The surface that this nanobody covered on 2-hydroxychromene-2-carboxylate isomerase from Hyphomonadaceae was largely acidic. It took in a helical face where glutamates surrounded a hydrophobic patch, a loop carrying a run of carboxylates, and part of a β-sheet.

Target sequence: MAGQVEFYFDYVSPMSYFGFHRVLDLQARTGCEVIWRPMFLGAVMKATGNRPPGVVEAKRNYFFVDTVRHAKRFDLPFTFNPHFPFDSRKALNITASLLEDDALIPFMKGMFHHSWGEPKNLADEAVLRDVLTGDGFCTDQFMARADATENAEIISEFTKMGLEHGIFGAPSFVVGNEMYFGQDRIDFVEDALTEKSWIR

Starting nanobody sequence: EVQLVESGGGVVQPGRSLRLSCAASGFILKYRRMHWVRQAPGKGLEWIGWILIGKLTKYNPSLKSLVTISRDDSTNTLYLQMNSLRAEDTAIYYCARNKHGSIDNPTLYWGKGTLVTVSS

Predicted complex (target, then binder):
């Protein structure tokens, strides 16, 4: 049952927070390999013309209810971030620097927790430094990774790859050449990893 | 299982160009950061560069003008193009892939290497 799934995400997306935990569960249950693709959701929205659900009142109201339902079902702490939509690029750049490092999963857990579990303004450098220290990371080293051009270039390339796969939002999953949008499509992602496709 | 097989080495005259290949199996190459590394006789390992996605590459500054790393996703093959070869470029050339671990002390999957001898 092993296979690879690319997980395209941004910390600014509350559905990515749920998708992150669900894809880790999928990995633990199936032995699949998750290929982490931190990417900049703002650029995806701009490139595709996709609009956040908040521009339609009924969708905004539903979105808030729906996030609470997901948090309760998955037993995850959740408070809607009052700084939404915050600039996640520093956190994304650090993530890109950690793709082969054992610190990757702990770091992503912390960033999602401080985005949606106990929300903070991760765009504020002083706040990010405090979070890094509190989570046990080497603050100056990680802030240098946040500012490094190489890591920003990696995020840009993952964003472009996501768009080439037809991504219009976060989270998105890619198995082979098939894209699945939304954390609530994980059952289809699991089917794809067992080579079952509902399209053909 | 992860396997990396280099080819394209041999004896080549100074000033010429050479392209090395690294055939990858057991994983999909485009999902991984891939490296080229060389070891000259009696010397330590010298990192040449890596490729991560698309055309995103990074090179050892001392070699940047002399080498190009590329890949062909359809054949799962990594390439190293070397230009204006010199005697000091004589080395065993390896392709490598990161395993997960500390980036300060990385563990790698290694190929068997291919020997390049630059000699008149």
């Amino acid at each position: 049952m092993a296979g690879q799934v690319e997980f395209y995400f941004d910390y600014v997306s509350p559905m990515s927070y749920f998708g992150f935990h669900r894809v880790l569960d999928l990995q633990a249950r199936t032995g699949c390999e998750v290929i982490w693709r931190p990417m900049f959701l703002g650029a995806v929205m701009k490139a595709t013309g996709n609009r956040p659900p908040g521009v339609v009142e009924a969708k905004r109201n539903y979105f808030f209810v729906d996030t609470v339902r997901h948090a309760k079902r998955f037993d995850l702490p959740f408070t809607f971030n009052p700084h939404f939509p915050f600039d996640s690029r520093k956190a994304l750049n650090i993530t890109a620097s950690l793709l082969e490092d054992d610190a990757l999963i702990p770091f992503m857990k912390g960033m999602f927790h401080h985005s949606w579990g106990e929300p903070k303004n991760l765009a504020d450098e002083a706040v990010l430094r405090d979070v890094l220290t509190g989570d046990g990371f080497c603050t100056d080293q990680f802030m240098a990774r946040a500012d490094a051009t190489e890591n920003a270039e990696i995020i840009s390339e993952f964003t472009k790859m996501g768009l080439e796969h037809g991504i219009f939002g976060a989270p998105s999953f890619v198995v082979g050449n098939e894209m699945y949008f939304g954390q609530d499509r994980i059952d289809f992602v699991e089917d794809a990893l067992t080579e079952k496709s509902w399209i053909r | 299982e992860v396997q990396l097989v280099e080819s394209g080495g041999g004896v080549v005259q100074p000033g010429r160009s050479l392209r090395l290949s690294c055939a990858a199996s057991g994983f999909i190459l485009k999902y991984r950061r891939m490296h080229w590394v060389r070891q000259a006789p009696g010397k330590g390992l010298e990192w040449i560069g890596w490729i991560l996605i698309g055309k995103l590459t990074k090179y050892n500054p001392s070699l940047k003008s002399l080498v190009t790393i590329s890949r062909d996703d359809s054949t799962n093959t990594l390439y190293l193009q070397m230009n204006s070869l010199r005697a000091e470029d004589t080395a065993i050339y390896y392709c490598a892939r990161n395993k997960h671990g500390s980036i300060d002390n990385p563990t790698l999957y290694w190929g068997k290497g291919t020997l390049v001898t630059v000699s008149s």

All structures and binding changes here were computed by a model, and none was measured. Residues are numbered sequentially along each chain, without an antibody numbering scheme.

At the start, the binder's CDR1 lay against the strands, its CDR2 covered the helical face, and its CDR3 ran along the acidic loop from target Glu100 to Asp102. Each design made a single replacement in the best design so far.

## Design 1: N98H

N98H, in CDR3, was predicted to improve binding. The binder's Asn98 had rested against target Glu100, and histidine kept the same partner. Its ring may have offered the glutamate a broader polar surface, although no new interaction appeared to explain the gain. His98 was carried forward.

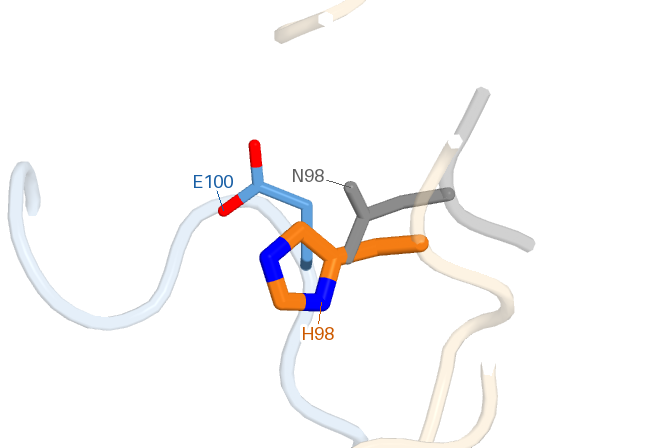
N98H beside target Glu100, with the old side chain in gray, the new one in orange and the target in blue. In every panel, a dashed line is a polar contact in that particular model; the text goes by what most predictions agree on, which may be fewer bonds.

## Design 2: I53F

I53F, in CDR2, brought a large predicted loss and was dropped. The binder's Ile53 had nestled against Glu157, Phe158 and Met161 on the target helix, whereas the phenylalanine variant could not be placed with confidence. Both side chains are hydrophobic, which suggests that the patch needed a particular shape and could not accommodate a larger, rigid ring.

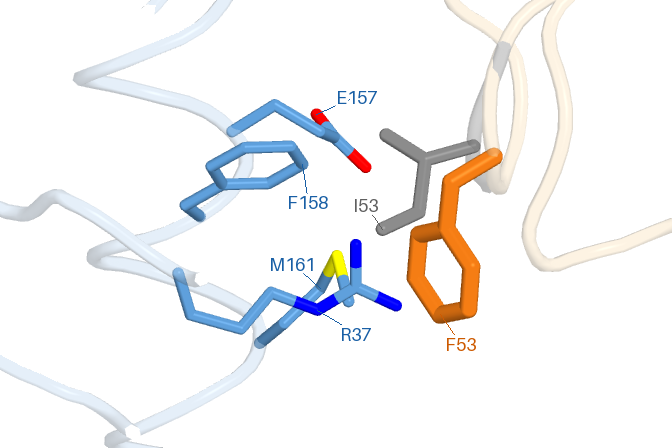
I53F among target Arg37, Glu157, Phe158 and Met161.

## Design 3: K99L

The CDR3 replacement K99L left predicted binding about the same. Lysine and leucine alike only grazed target Glu100, so the positive charge probably contributed little. Elsewhere, binder Arg33 lost its salt bridge to target Glu150, and binder Gly101 and Ile103 lost backbone hydrogen bonds to target Asp102 and Asp101, respectively. The contacts did not explain why these losses carried no evident cost. Lys99 stayed.

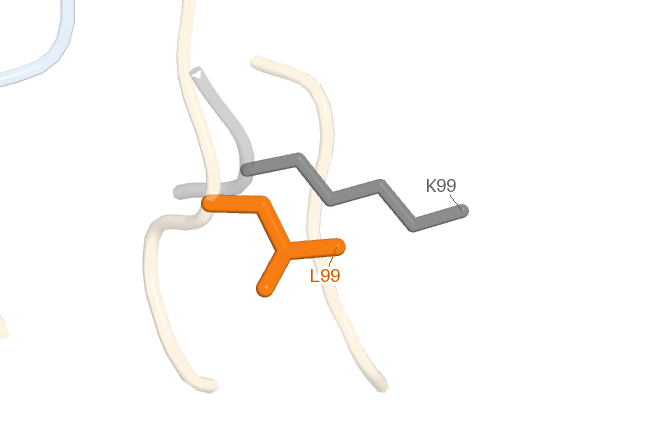
K99L, with no target residue near enough to be drawn.

## Design 4: D104L

D104L was computed to be strongly unfavorable. Asp104, in the binder's CDR3, had formed a hydrogen bond with target Gln141, and with leucine there the model found no reliable arrangement of the complex. A leucine side chain cannot accept that bond, so the replacement may have removed a polar anchor for the loop. Asp104 was retained.

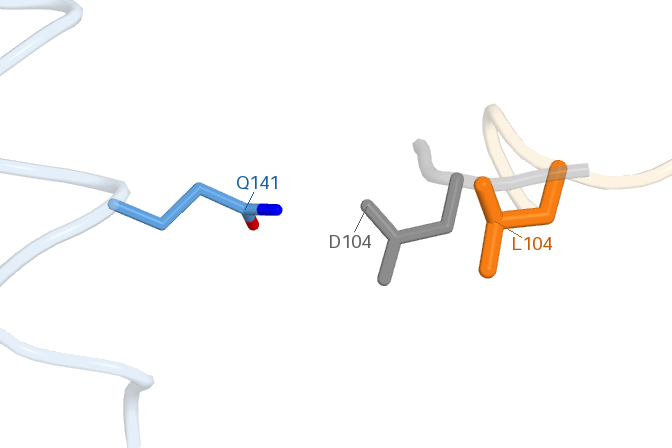
D104L next to target Gln141.

## Design 5: G101D

G101D, in CDR3, was predicted to impair binding severely and was not kept. The binder's Gly101 had been hydrogen bonded, backbone to backbone, with target Glu100 and Asp102. The aspartate variant had no dependable binding geometry. Main chains that approach so closely leave little space for a side chain, and a carboxylate beside this acidic loop may have added repulsion to crowding.

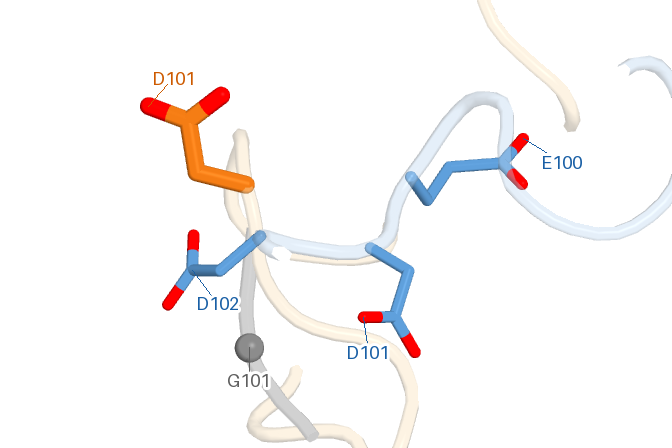
G101D laid onto the earlier design's pose, with target Glu100, Asp101 and Asp102.

## Design 6: G101L

G101L produced a large predicted loss. In place of the close pairing between binder Gly101 and the backbone of target Glu100 and Asp102, the model gave only an uncertain complex. Because leucine is uncharged, repulsion alone could not account for both results at this position. A lack of room, or a backbone conformation that favors glycine, would fit both. Gly101 remained.

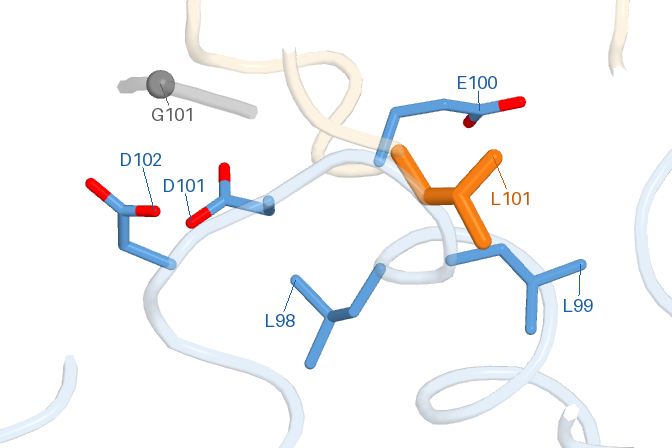
G101L superimposed on the earlier design's pose, with target Leu98, Leu99, Glu100, Asp101 and Asp102.

## Design 7: I103H

I103H, in CDR3, was computed to be highly unfavorable. In the best design so far, binder Ile103 lay against target Leu98, Asp101 and Arg145 and made a backbone hydrogen bond to that aspartate. No trustworthy placement emerged with histidine. A flat, polar ring was probably a poor substitute for the branched hydrocarbon, and the isoleucine was kept.

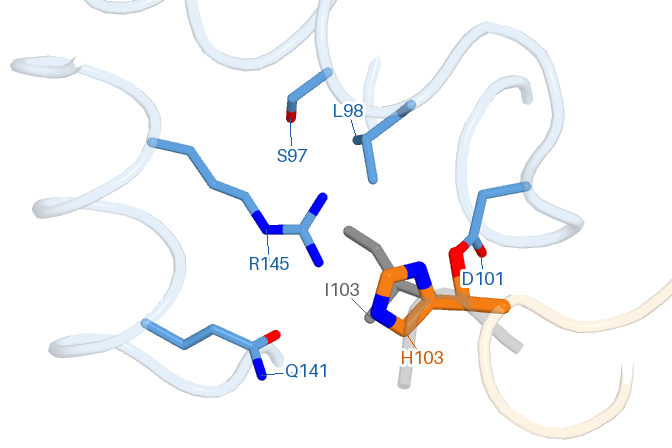
I103H with target Ser97, Leu98, Asp101, Gln141 and Arg145.

## Design 8: I28T

With I28T in CDR1, predicted binding was essentially unchanged. The binder's Ile28 had merely brushed Gln4 on a target strand, and threonine did likewise. The position seemed too peripheral for a smaller, more polar side chain to matter. The replacement was not adopted.

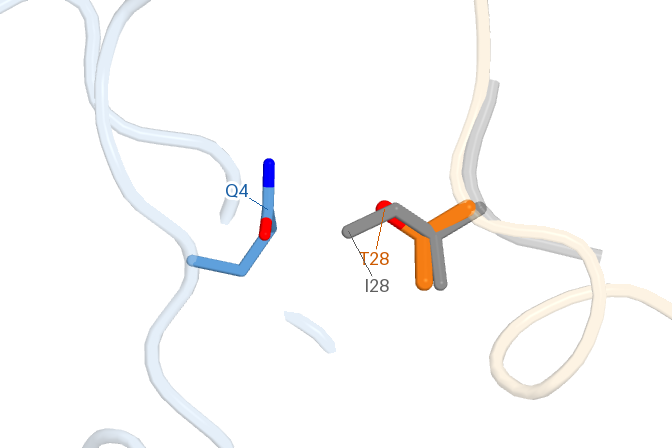
I28T near target Gln4.

## Design 9: K55R

K55R, in CDR2, gave a predicted gain. The binder's Lys55 had scarcely reached target Glu157, but arginine formed salt bridges with both Glu157 and Glu164. Since the charge was the same, the benefit probably came from geometry: arginine reaches farther, and its broad guanidinium group can donate hydrogen bonds in several directions. Arg55 joined His98 in the best design so far.

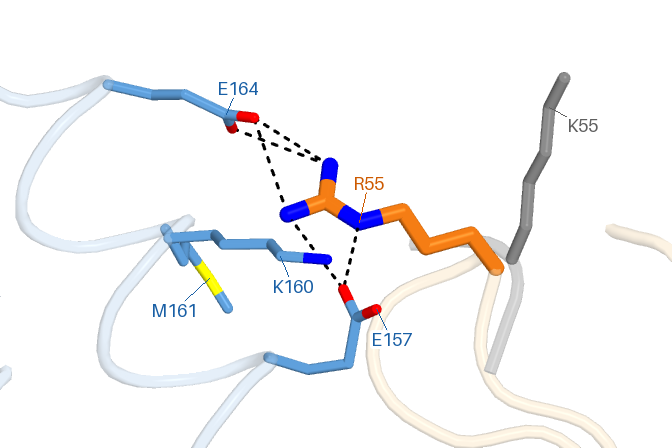
K55R alongside target Glu157, Lys160, Met161 and Glu164.

## Design 10: L52V

L52V, in CDR2, was predicted to impair binding greatly. The binder's Leu52 had sat against target Ile154 and Phe158, and the valine variant could not be positioned reliably. Valine is shorter and branches nearer the backbone, so it may have fallen short of this hydrophobic patch despite its similar chemistry. Leu52 stayed in place.

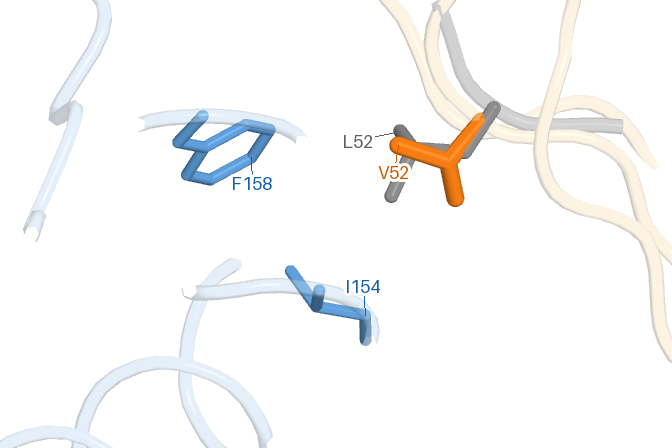
L52V facing target Ile154 and Phe158.

## Design 11: Y31F

Y31F, in CDR1, was computed to be roughly neutral. Phenylalanine covered target Gln4, Glu6 and Ile35 just as the binder's Tyr31 had. The shared ring apparently supplied the contact with these strands, with little help from the hydroxyl. The best design so far kept its tyrosine.

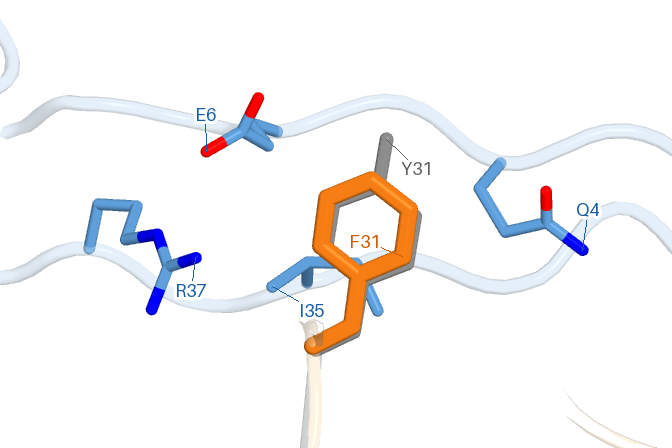
Y31F with target Gln4, Glu6, Ile35 and Arg37.

## Design 12: I103H with Arg55 present

I103H, now made in the binder carrying Arg55, led to a predicted loss, though a milder one than in design 7. This time histidine could be placed, and it formed a hydrogen bond to target Asp101. The packing that isoleucine had provided against target Leu98, Asp101 and Arg145 was gone, suggesting that a polar contact did not make up for it. The contacts left unclear why the penalty differed between backgrounds. Ile103 was again retained.

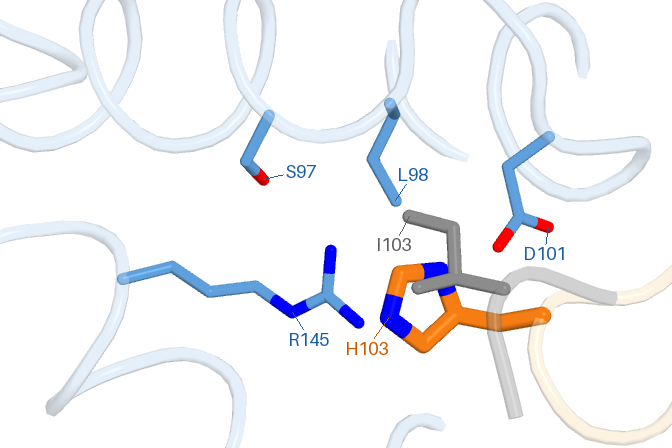
I103H among target Ser97, Leu98, Asp101 and Arg145.

## Design 13: I103D

I103D was computed to be very unfavorable and was discarded. Where binder Ile103 had fitted against target Leu98, Asp101 and Arg145, aspartate left the complex without a credible structure. As with histidine, the loss of nonpolar surface was a likely cause. A negative charge near target Asp101 may have compounded it, even with Arg145 close by.

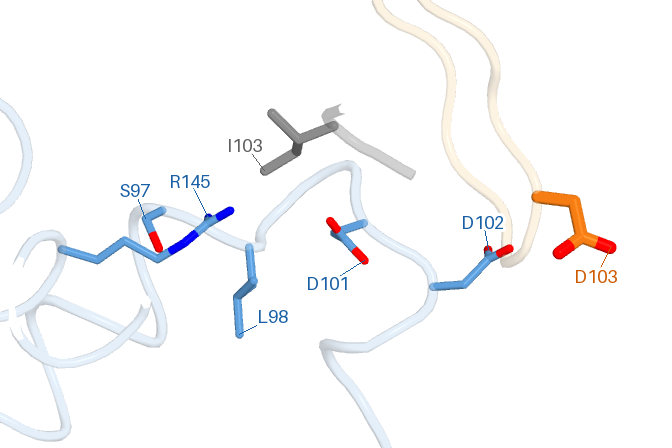
I103D laid over the earlier design's pose, with target Ser97, Leu98, Asp101, Asp102 and Arg145.

## Design 14: H100G

The CDR3 replacement H100G was predicted to improve binding. In the best design so far, binder His100 made only glancing contact with target Leu99, Glu100, Asp101 and Asp102, and glycine kept just a light touch on Asp102. These contacts did not explain the gain. Removing a bulky side chain that did little may have let the neighboring backbone settle more comfortably against the target loop. Gly100 was carried forward with His98 and Arg55.

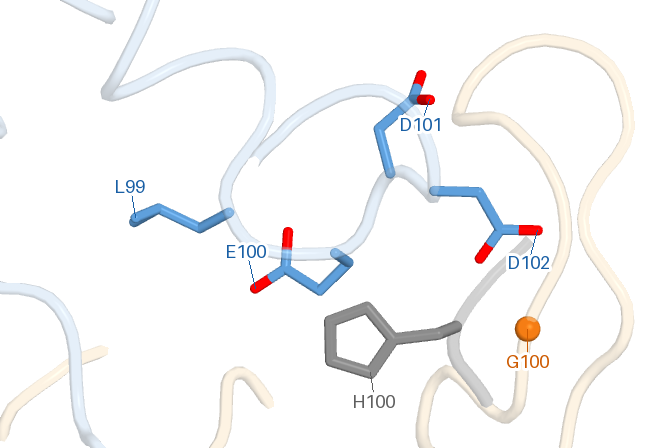
H100G beside target Leu99, Glu100, Asp101 and Asp102.

## Design 15: G101S

G101S resulted in a large predicted loss. The binder's Gly101 had been hydrogen bonded through its backbone to target Asp102, while serine only skimmed target Glu100, Asp101 and Asp102. Binder Ile103 also lost its packing against target Asp101. That even a small, neutral side chain was so disruptive strengthened the inference that this position needed glycine's size or flexibility. Serine was rejected.

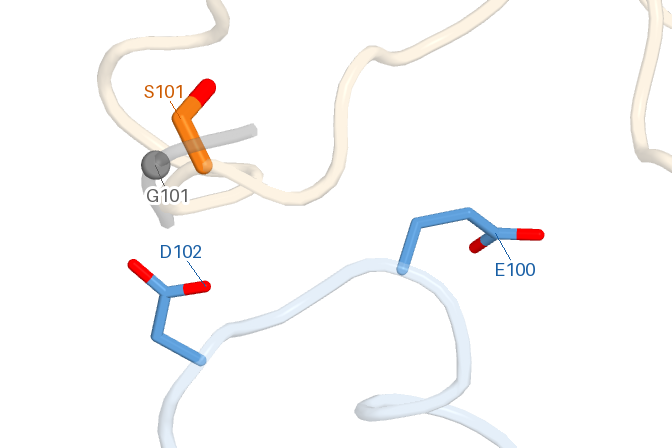
G101S next to target Glu100 and Asp102.

## Design 16: I53K

I53K, in CDR2, was predicted to impair binding sharply and was set aside. The contacts of binder Ile53 with target Glu157, Phe158 and Met161 gave way to a complex the model could not settle on. Although a positive charge complements this surface overall, lysine here would probably have had to shed water beside nonpolar side chains, which is costly for a charged group.

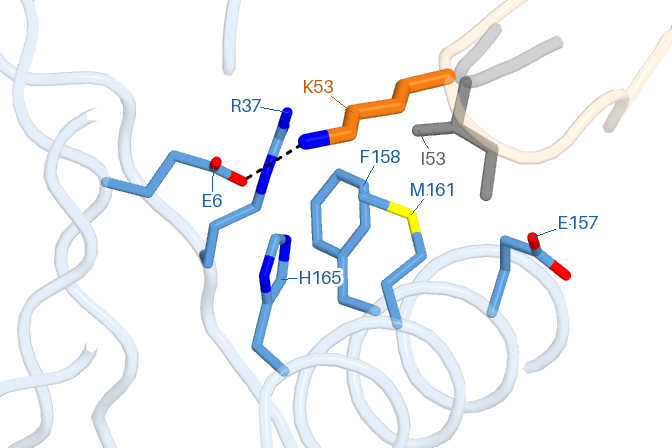
I53K with target Glu6, Arg37, Glu157, Phe158, Met161 and His165.

## Design 17: R55E

The charge reversal R55E was computed to be unfavorable. The salt bridges from binder Arg55 to target Glu157 and Glu164 disappeared, and glutamate found no lasting partner, presumably because like charges kept it away. Together with the lysine comparison, this suggested that the position benefited from both positive charge and arginine's reach. Arg55 was kept.

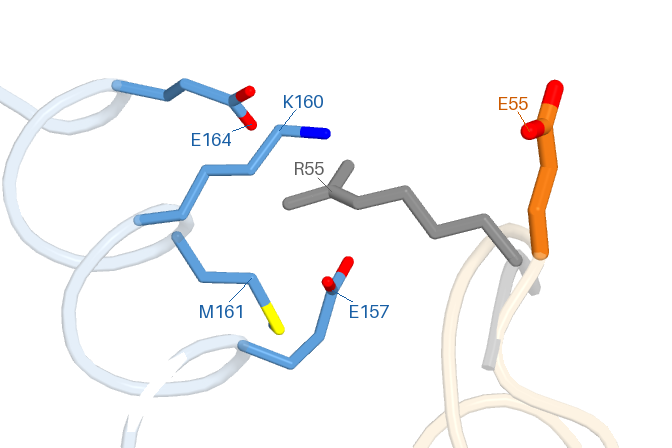
R55E alongside target Glu157, Lys160, Met161 and Glu164.

## Design 18: I53R

I53R gave a large predicted loss, so Ile53 remained in the binder. Arginine still leaned on target Met161 but lacked isoleucine's contacts with Glu157 and Phe158, and it formed no salt bridge in return. Phenylalanine, lysine and arginine all extend farther than isoleucine, and their shared outcome pointed to a site suited to a compact aliphatic side chain.

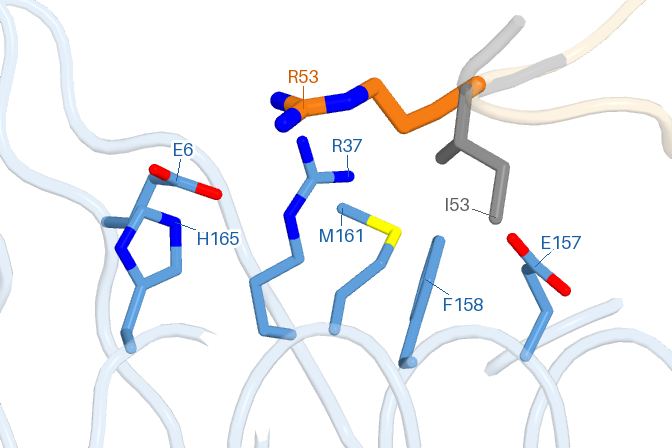
I53R among target Glu6, Arg37, Glu157, Phe158, Met161 and His165.

## The best design and what the predictions favor

The best design overall was design 14, which combined K55R, N98H and H100G. It was predicted to bind far better than the starting nanobody, and its interface was modelled with moderate confidence.

Its sequence: EVQLVESGGGVVQPGRSLRLSCAASGFILKYRRMHWVRQAPGKGLEWIGWILIGRLTKYNPSLKSLVTISRDDSTNTLYLQMNSLRAEDTAIYYCARHKGGSIDNPTLYWGKGTLVTVSS

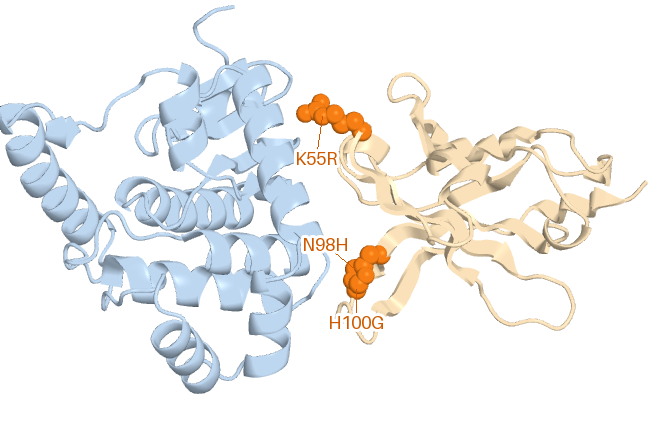
The whole final complex, with the target in pale blue, the binder in pale orange and the side chains that differ from the start as orange spheres.

On the helical face, the predictions favored closely fitted aliphatic side chains bordered by positive charge. Binder Leu52 and Ile53 covered the patch formed by target Ile154, Phe158 and Met161, while binder Arg55 bridged target Glu157 and Glu164. Binder Arg32, Arg33 and Lys58 also paired with target glutamates, and binder Trp50 and Leu56 added packing, but none of these was varied.

Along the acidic loop, the predictions favored a close backbone approach, with glycine at binder positions 100 and 101. They also preferred histidine to asparagine at binder position 98, the nonpolar Ile103 against target Asp101, and Asp104 as a hydrogen bond partner for target Gln141. Binder positions 28, 31 and 99 each tolerated the one replacement tried, without benefit.

The binder changes to avoid, on these predictions, were shortening Leu52, putting an aromatic or long charged residue at 53, reversing the charge at 55, adding a side chain at 101, making 103 polar and making 104 hydrophobic. Despite the target's acidity, arginine was computed to help at 55, where it reached carboxylates, and to hurt at 53, where it displaced hydrophobic packing.